# Replacements in a nanobody against phosphoribosyl-ATP pyrophosphatase

The target is phosphoribosyl-ATP pyrophosphatase from Bifidobacterium adolescentis.

Target sequence: MKTFESLFAELSEKAATKQAGSLTVDELAKGTHFIGKKIVEEAGETWIAAEYEGADRTAEEMSQLIYHLQVMMIDRGITLEDIYKNL

Starting nanobody, numbered sequentially along the chain: QVQLVESGGGMVQPGGSLRLSCAASGFTLSRYDMSWVRRAPGKGPEWVSDISKSSSTIWYADSVKGRFTISRDNAKNTLYLQMNSLKPEDTALYYCARLIYDMAGDSSHWGQGTQVTVSS

Here is the predicted structure of the unmutated complex.
């Protein structure tokens, strides 16, 4: 089971080592525009799942949204502290 | 079990066209991002194109932009790659992949591939 913090640590390690075969490394290489489009899509899928598809599907889409938000954090050099100070 | 079966490869002359198909079973295609990847002789894997689960986000490598079109037919559980204006450098074994952006680690499911050969 992962937390927001442990996921970020894992993704940050993959990015720092440029781990071969990593979808995170590939997404970072595709750039900010691509990552941003994935965030928007997962947010929309979350909304649709909440309206029509039930709690299990909504949680799946929320998990994917969280993943791509963290890739954007790495892309832009945003830390966990940066996020938490605004909560 | 998750299976991906690529087909539609073959030999064509430069400037020709092929349409690759990827039949998916064991999962619902519309719930996953999908991709085409190719491996040319003597080279490592090259990422060709992605399509998001909703088909609203599509990406192409610069080497294929304007020539290749990724699509999916969710009713047939099938991914496609339309390849036009083929060049000798497009010669490769082409795989489709289910993309899982997971929190435990990166994982993808791959097919066996279909050979595309472009030669004069």
């Amino acid at each position: 089971m992962k937390t927001f913090e442990s996921l970020f640590a894992e993704l940050s390690e993959k990015a720092a080592t440029k781990q071969a075969g990593s979808l995170t490394v590939d997404e970072l290489a595709k750039g900010t525009h691509f990552i941003g489009k994935k965030i928007v899509e997962e947010a929309g899928e979350t909304w649709i799942a909440a309206e029509y598809e039930g709690a299990d599907r909504t949680a799946e889409e929320m998990s994917q949204l969280i993943y791509h938000l963290q890739v954007m954090m790495i892309d832009r050099g945003i830390t966990l502290e940066d996020i938490y100070k605004n909560l | 079990q998750v299976q991906l079966v690529e087909s539609g490869g073959g030999m064509v002359q430069p400037g020709g066209s092929l349409r690759l198909s990827c039949a998916a079973s064991g999962f619902t295609l519309s719930r996953y991002d999908m991709s085409w990847v190719r491996r040319a002789p003597g080279k490592g894997p090259e990422w060709v194109s992605d399509i998001s689960k909703s088909s609203s986000t599509i990406w192409y490598a610069d080497s294929v932009k304007g020539r290749f079109t990724i699509s999916r037919d969710n009713a047939k559980n099938t991914l496609y790659l339309q390849m036009n204006s083929l060049k000798p450098e497009d010669t490769a074994l082409y795989y489709c992949a289910r993309l899982i952006y997971d929190m435990a680690g990166d994982s993808s499911h791959w097919g066996q591939g279909t050979q595309v050969t472009v030669s004069s």

All structures and binding effects described here are computed, and none has been measured.

## Variant 1: K53D

Binder K53, in CDR2, forms salt bridges with target E42 and E61 and lies against E45. With aspartate here, the variant scores below the starting design. No reliable binding pose emerges, probably because a carboxylate is repelled by these glutamates. The starting sequence remains the working design.

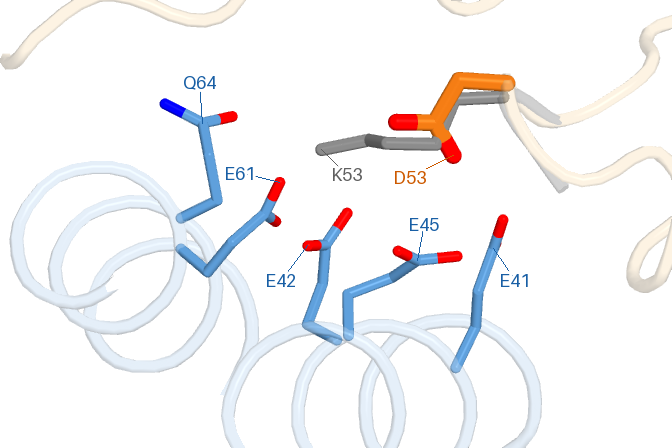
K53D near target E41, E42, E45, E61 and Q64, with the old side chain gray, the new one orange and target residues blue. These views use one predicted model apiece and draw its polar contacts as dashes; the description keeps to bonds found in a majority of the models.

## Variant 2: L99F

In the binder's CDR3, L99 rests against target L23. Phenylalanine is predicted to weaken binding. The larger ring may fit poorly, but the complex is too uncertain to show a cause.

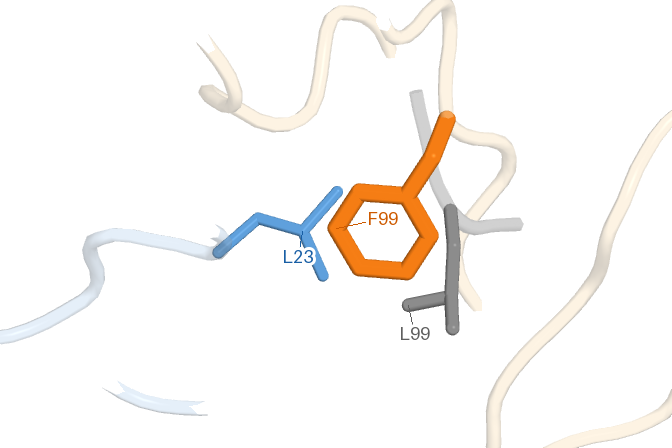
L99F beside target L23.

## Variant 3: S54V

Binder S54, in CDR2, hydrogen-bonds to target E41 through both side chain and backbone. The predicted effect of valine is neutral. It packs against target E41 and E45, perhaps offsetting the lost bonds, and is not carried forward.

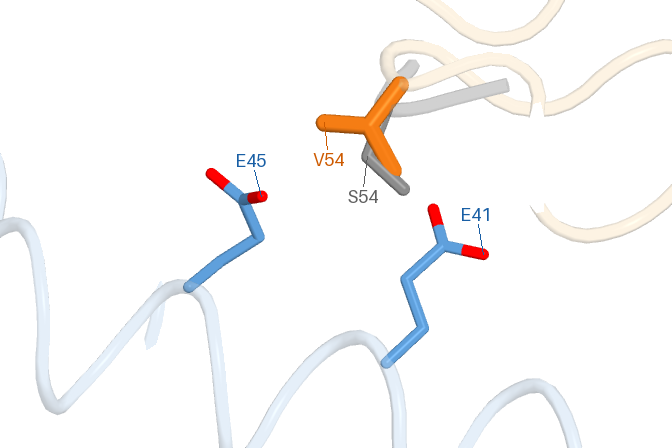
S54V with target E41 and E45.

## Variant 4: K53W

Tryptophan replaces the binder lysine that pairs with target E42 and E61. The predicted effect is negative, and the nanobody cannot be placed with confidence. A bulky, neutral ring is presumably a poor substitute for a positive charge among glutamates.

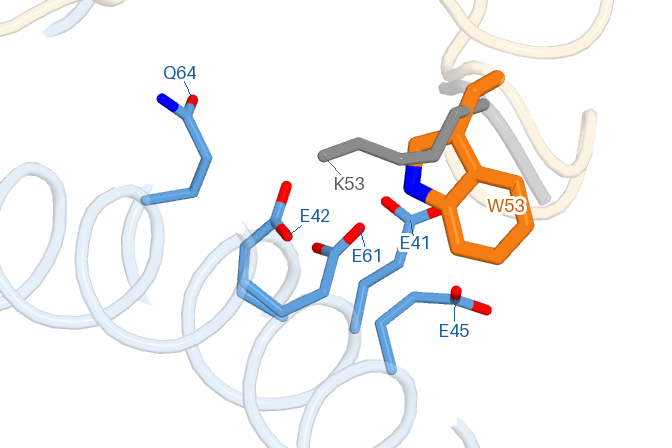
K53W among target E41, E42, E45, E61 and Q64.

## Variant 5: D102I

Binder D102, in CDR3, only grazes target Y67. Isoleucine scores about level with the working design and is not kept. It packs against target S63 and Q64, but binder D106 loses its polar bonds to target K14, S22 and L23, so gain and loss may cancel.

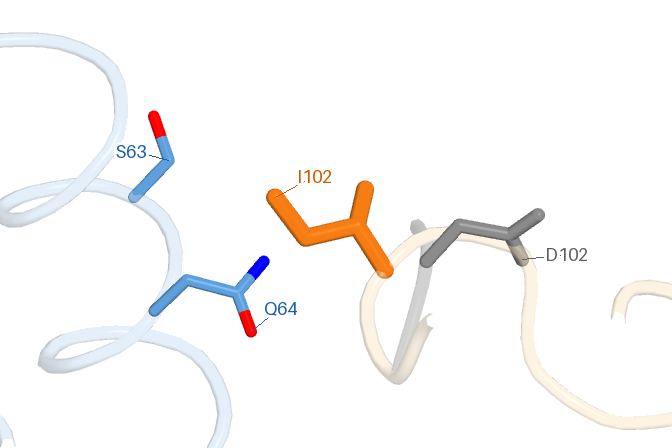
D102I beside target S63 and Q64.

## Variant 6: D33K

Binder D33, in CDR1, forms a salt bridge with target K38 while sitting close to the like charges of E41 and E42. Lysine is predicted to weaken binding and yields no dependable pose. The pairing with target K38 may matter more than relief from the nearby acids.

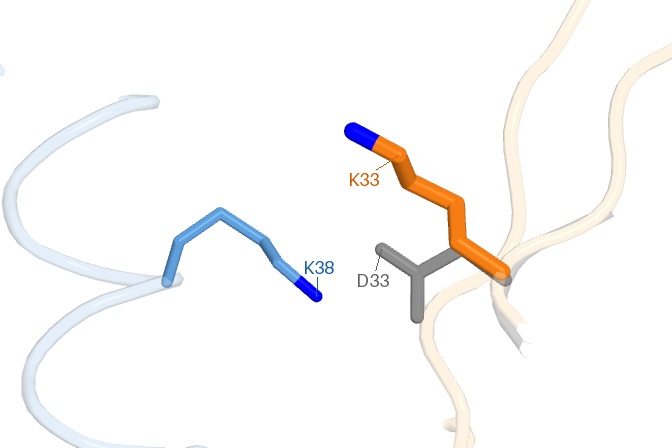
D33K laid onto the earlier design's pose, with target K38.

## Variant 7: D102S

Serine replaces the binder aspartate at the edge of target Y67. This variant scores above the working design and takes its place. Serine itself makes only light contact, but neighboring M103 gains backbone hydrogen bonds with target S63 and packing against T3. A small, uncharged residue probably lets the loop settle against the target helix.

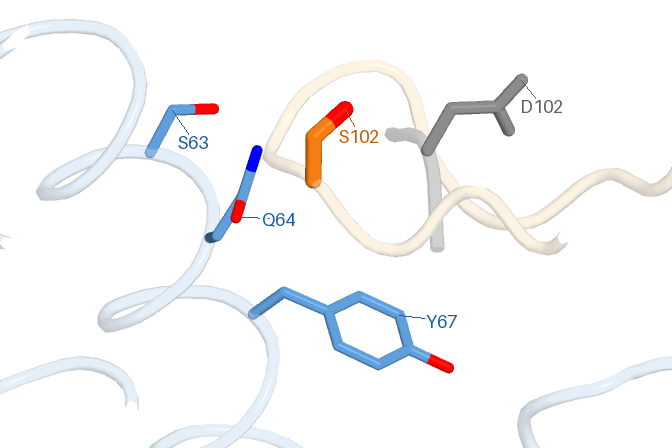
D102S with target S63, Q64 and Y67.

## Variant 8: D50Q and S54R

In the binder's CDR2, D50 forms a salt bridge with target K30, and S54 hydrogen-bonds to target E41. Together the replacements are predicted to strengthen binding, and both are carried forward. Q50 holds target K30 by a hydrogen bond, while R54 forms a salt bridge with target E45. A long, positive side chain plausibly suits this acidic patch, although this variant alone cannot divide the credit.

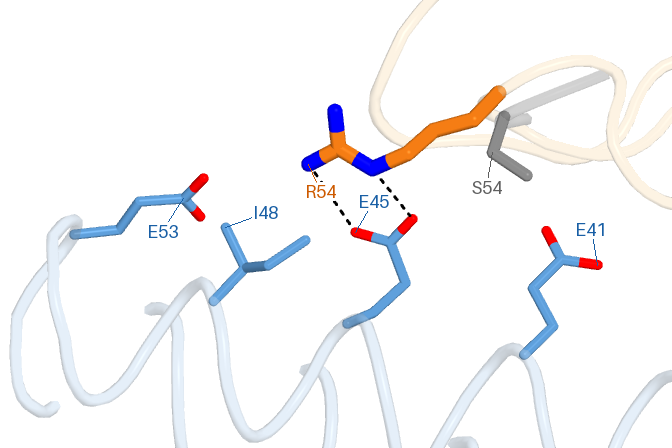
S54R near target E41, E45, I48 and E53.

## Variant 9: W59Q and S107I

Binder W59, in CDR2, lies against target K30 and F34, while binder S107, in CDR3, brushes target L23. The pair scores below the working design. Q59 retains only the contact with target F34, and I107 packs against target L23. The pose shifts, and binder W47, S52 and K53 lose hydrogen bonds. Either replacement could be responsible.

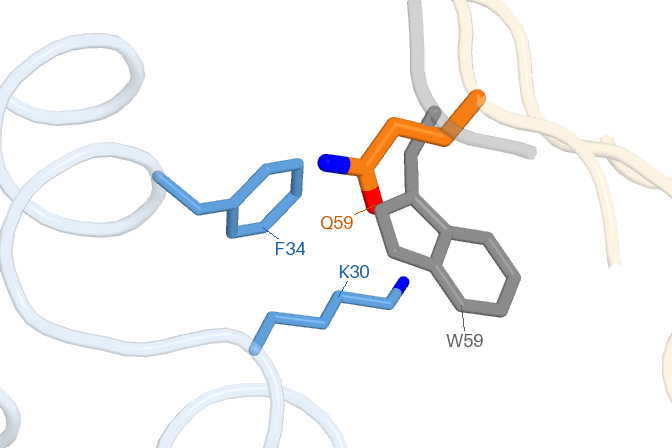
W59Q beside target K30 and F34.

## Variant 10: R54M and D106E

Binder R54 pairs with target E45. In CDR3, binder D106 pairs with target K14 and hydrogen-bonds to the stretch from S22 to T24. The predicted effect of replacing both is negative. E106 preserves those bonds and adds one to target Y67, whereas M54 touches target E45 without a salt bridge. The lost charge is the likelier cause, though it is not isolated here.

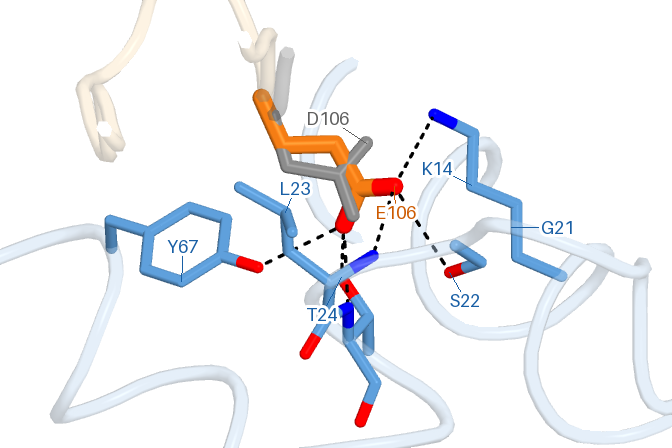
D106E with target K14, G21, S22, L23, T24 and Y67.

## Variant 11: S52Y and W59E

In CDR2, binder S52 hydrogen-bonds to target E41, and binder W59 covers target K30 and F34. The combination is predicted to weaken binding. Y52 trades the hydrogen bond for packing against target F34, K38 and E41. E59 leaves target K30 and forms a salt bridge with K37. These new contacts apparently fail to make up for the serine's bond, the tryptophan's broad surface, or both.

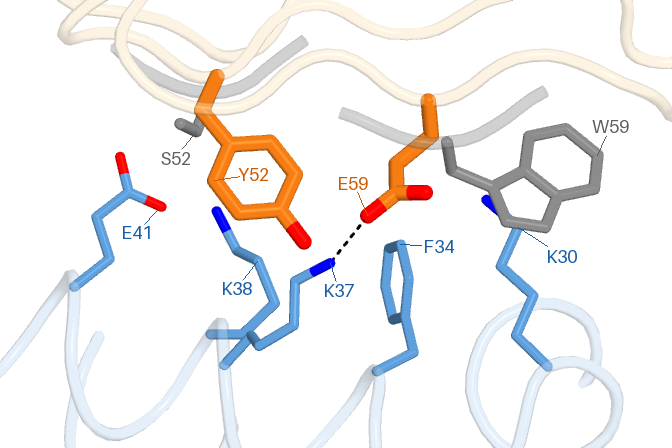
S52Y and W59E among target K30, F34, K37, K38 and E41.

## Variant 12: D33G

Glycine removes the binder carboxylate that pairs with target K38. The variant scores below the working design. G33 makes no lasting contact, and binder W47, S52 and T57 also lose interactions. Since both lysine and glycine fare worse, the salt bridge seems worth the proximity to target glutamates.

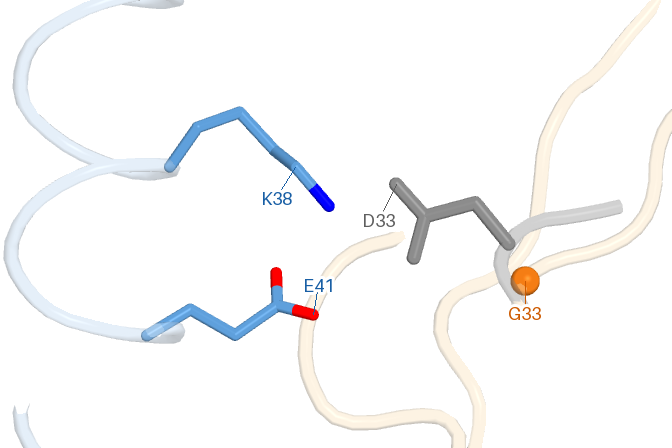
D33G near target K38 and E41.

## Variant 13: R31H and A104G

Binder R31, in CDR1, lies against target R57 despite their like charges, and binder A104, in CDR3, makes a backbone hydrogen bond to target K2. Predicted binding is essentially unchanged, so neither replacement is kept. H31 still touches target R57, and G104 preserves the backbone bond, which needs no side chain. Easing the repulsion brings no evident benefit in this pair.

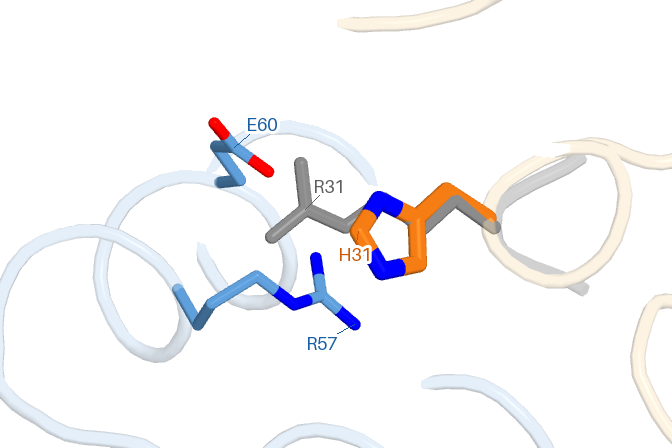
R31H beside target R57 and E60.

## Variant 14: R54S

Binder R54, salt-bridged to target E45, returns to serine while Q50 stays. The predicted effect is negative, even though binder S54 and S56 regain hydrogen bonds to target E41. This comparison isolates position 54 and supports a contribution from arginine, most likely through its charge and reach.

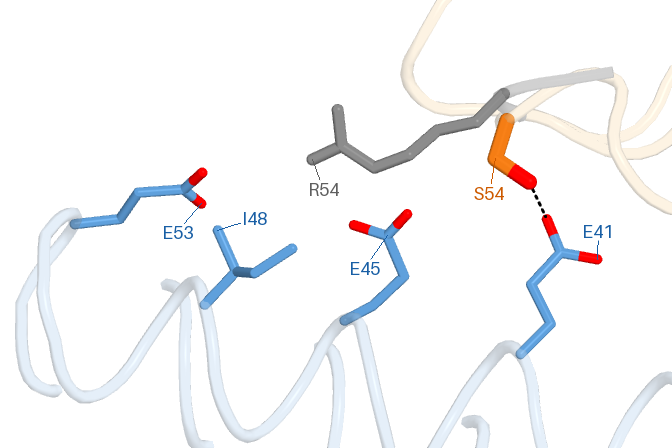
R54S with target E41, E45, I48 and E53.

## Variant 15: K53V

In the working design, binder K53 bridges target E42 and E61 and hydrogen-bonds to Q64. Valine is predicted to weaken binding. It makes only glancing contact with target E41 and E45. Acidic, aromatic and small nonpolar replacements have all fallen short, suggesting that this site needs a long, positive side chain.

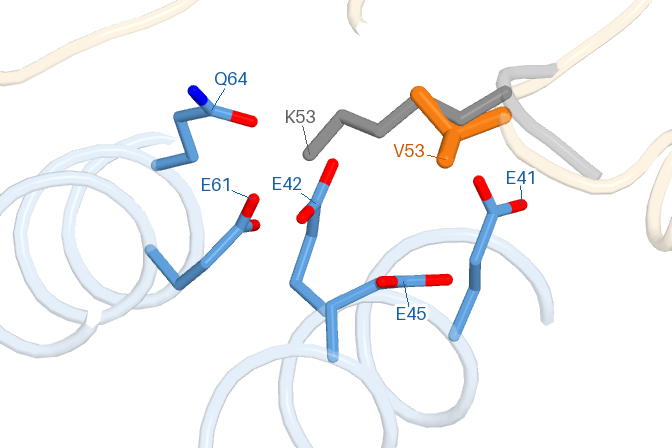
K53V near target E41, E42, E45, E61 and Q64.

## Variant 16: T57S

Binder T57, in CDR2, packs against target F34 and K37 and hydrogen-bonds to E41. Serine scores about the same, and threonine stays. S57 only skims target K37 and E41, which suggests that the threonine's contacts contribute little.

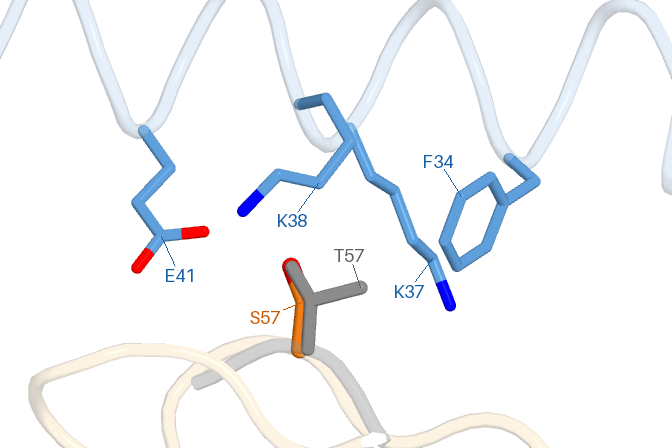
T57S with target F34, K37, K38 and E41.

## Variant 17: Y101K

Binder Y101, in CDR3, lies against target L23, Y67 and H68. The predicted effect of lysine is positive, and it joins the working design. K101 keeps those contacts and adds a salt bridge with target E27. Its hydrocarbon stem probably stands in for the ring while its tip reaches the acid. Changes elsewhere may also count: binder R54 gains a salt bridge with target E53, while binder W47 and Q50 lose hydrogen bonds.

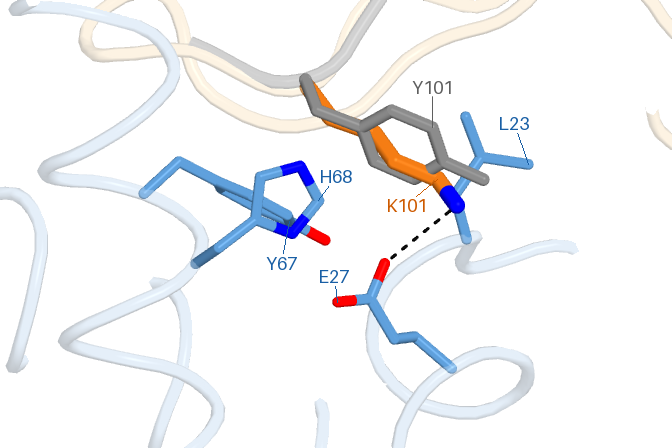
Y101K among target L23, E27, Y67 and H68.

## Variant 18: L99F

Binder L99 still rests against target L23, and phenylalanine now enters a design containing Q50, R54, K101 and S102. The predicted effect is neutral, so leucine stays. F99 keeps the same contact. Binder Q50 gains a hydrogen bond to target D26, while binder R54 and W59 lose contacts with target E53 and F34, respectively. The contacts do not explain why this background tolerates the ring better than the starting one.

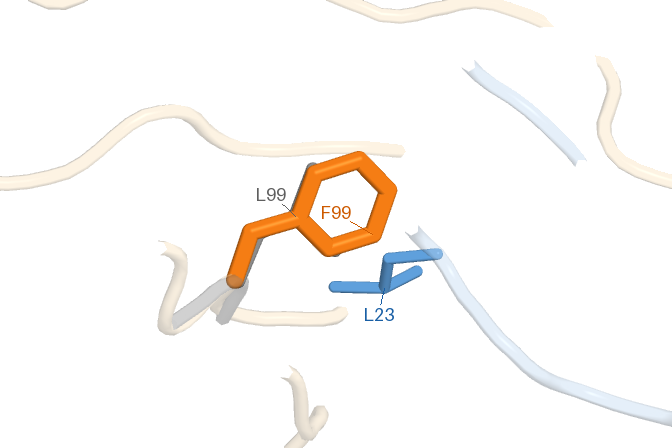
L99F next to target L23.

## The best design

The best design carries D50Q, S54R, Y101K and D102S. It scores far above the starting design, and its interface is predicted with moderate confidence.

Final sequence: QVQLVESGGGMVQPGGSLRLSCAASGFTLSRYDMSWVRRAPGKGPEWVSQISKRSSTIWYADSVKGRFTISRDNAKNTLYLQMNSLKPEDTALYYCARLIKSMAGDSSHWGQGTQVTVSS

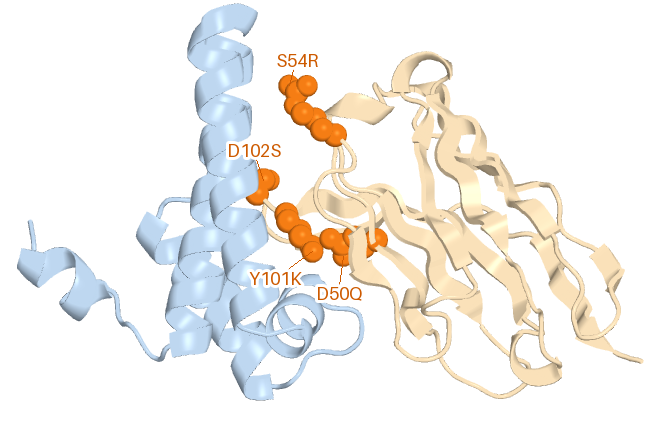
The whole final complex, with the target pale blue, the binder pale orange and the side chains that differ from the start as orange spheres.

## What this target wants from a binder

The predictions favor charges matched to each patch of the target. Long, positive side chains suit binder positions 53 and 54, where lysine meets target E42 and E61 and arginine meets target E45 and E53. Binder position 33 favors aspartate, opposite target K38.

In CDR3, the predictions favor lysine at 101, combining packing with a salt bridge to target E27, and serine at 102, which appears to help the adjacent backbone bond to target S63. Binder D106 holds target K14 and S22 through T24, binder W59 covers target K30 and F34, and binder S52 bonds to target E41. These three positions, like position 50, change only in paired replacements, so their individual weight is uncertain.

The changes to avoid, by these predictions, are removing or reversing the charge at binder position 33 or 53 and neutralizing position 54. Replacing W59 calls for caution, since both variants that do so score lower, and extra bulk at position 99 is neutral at best.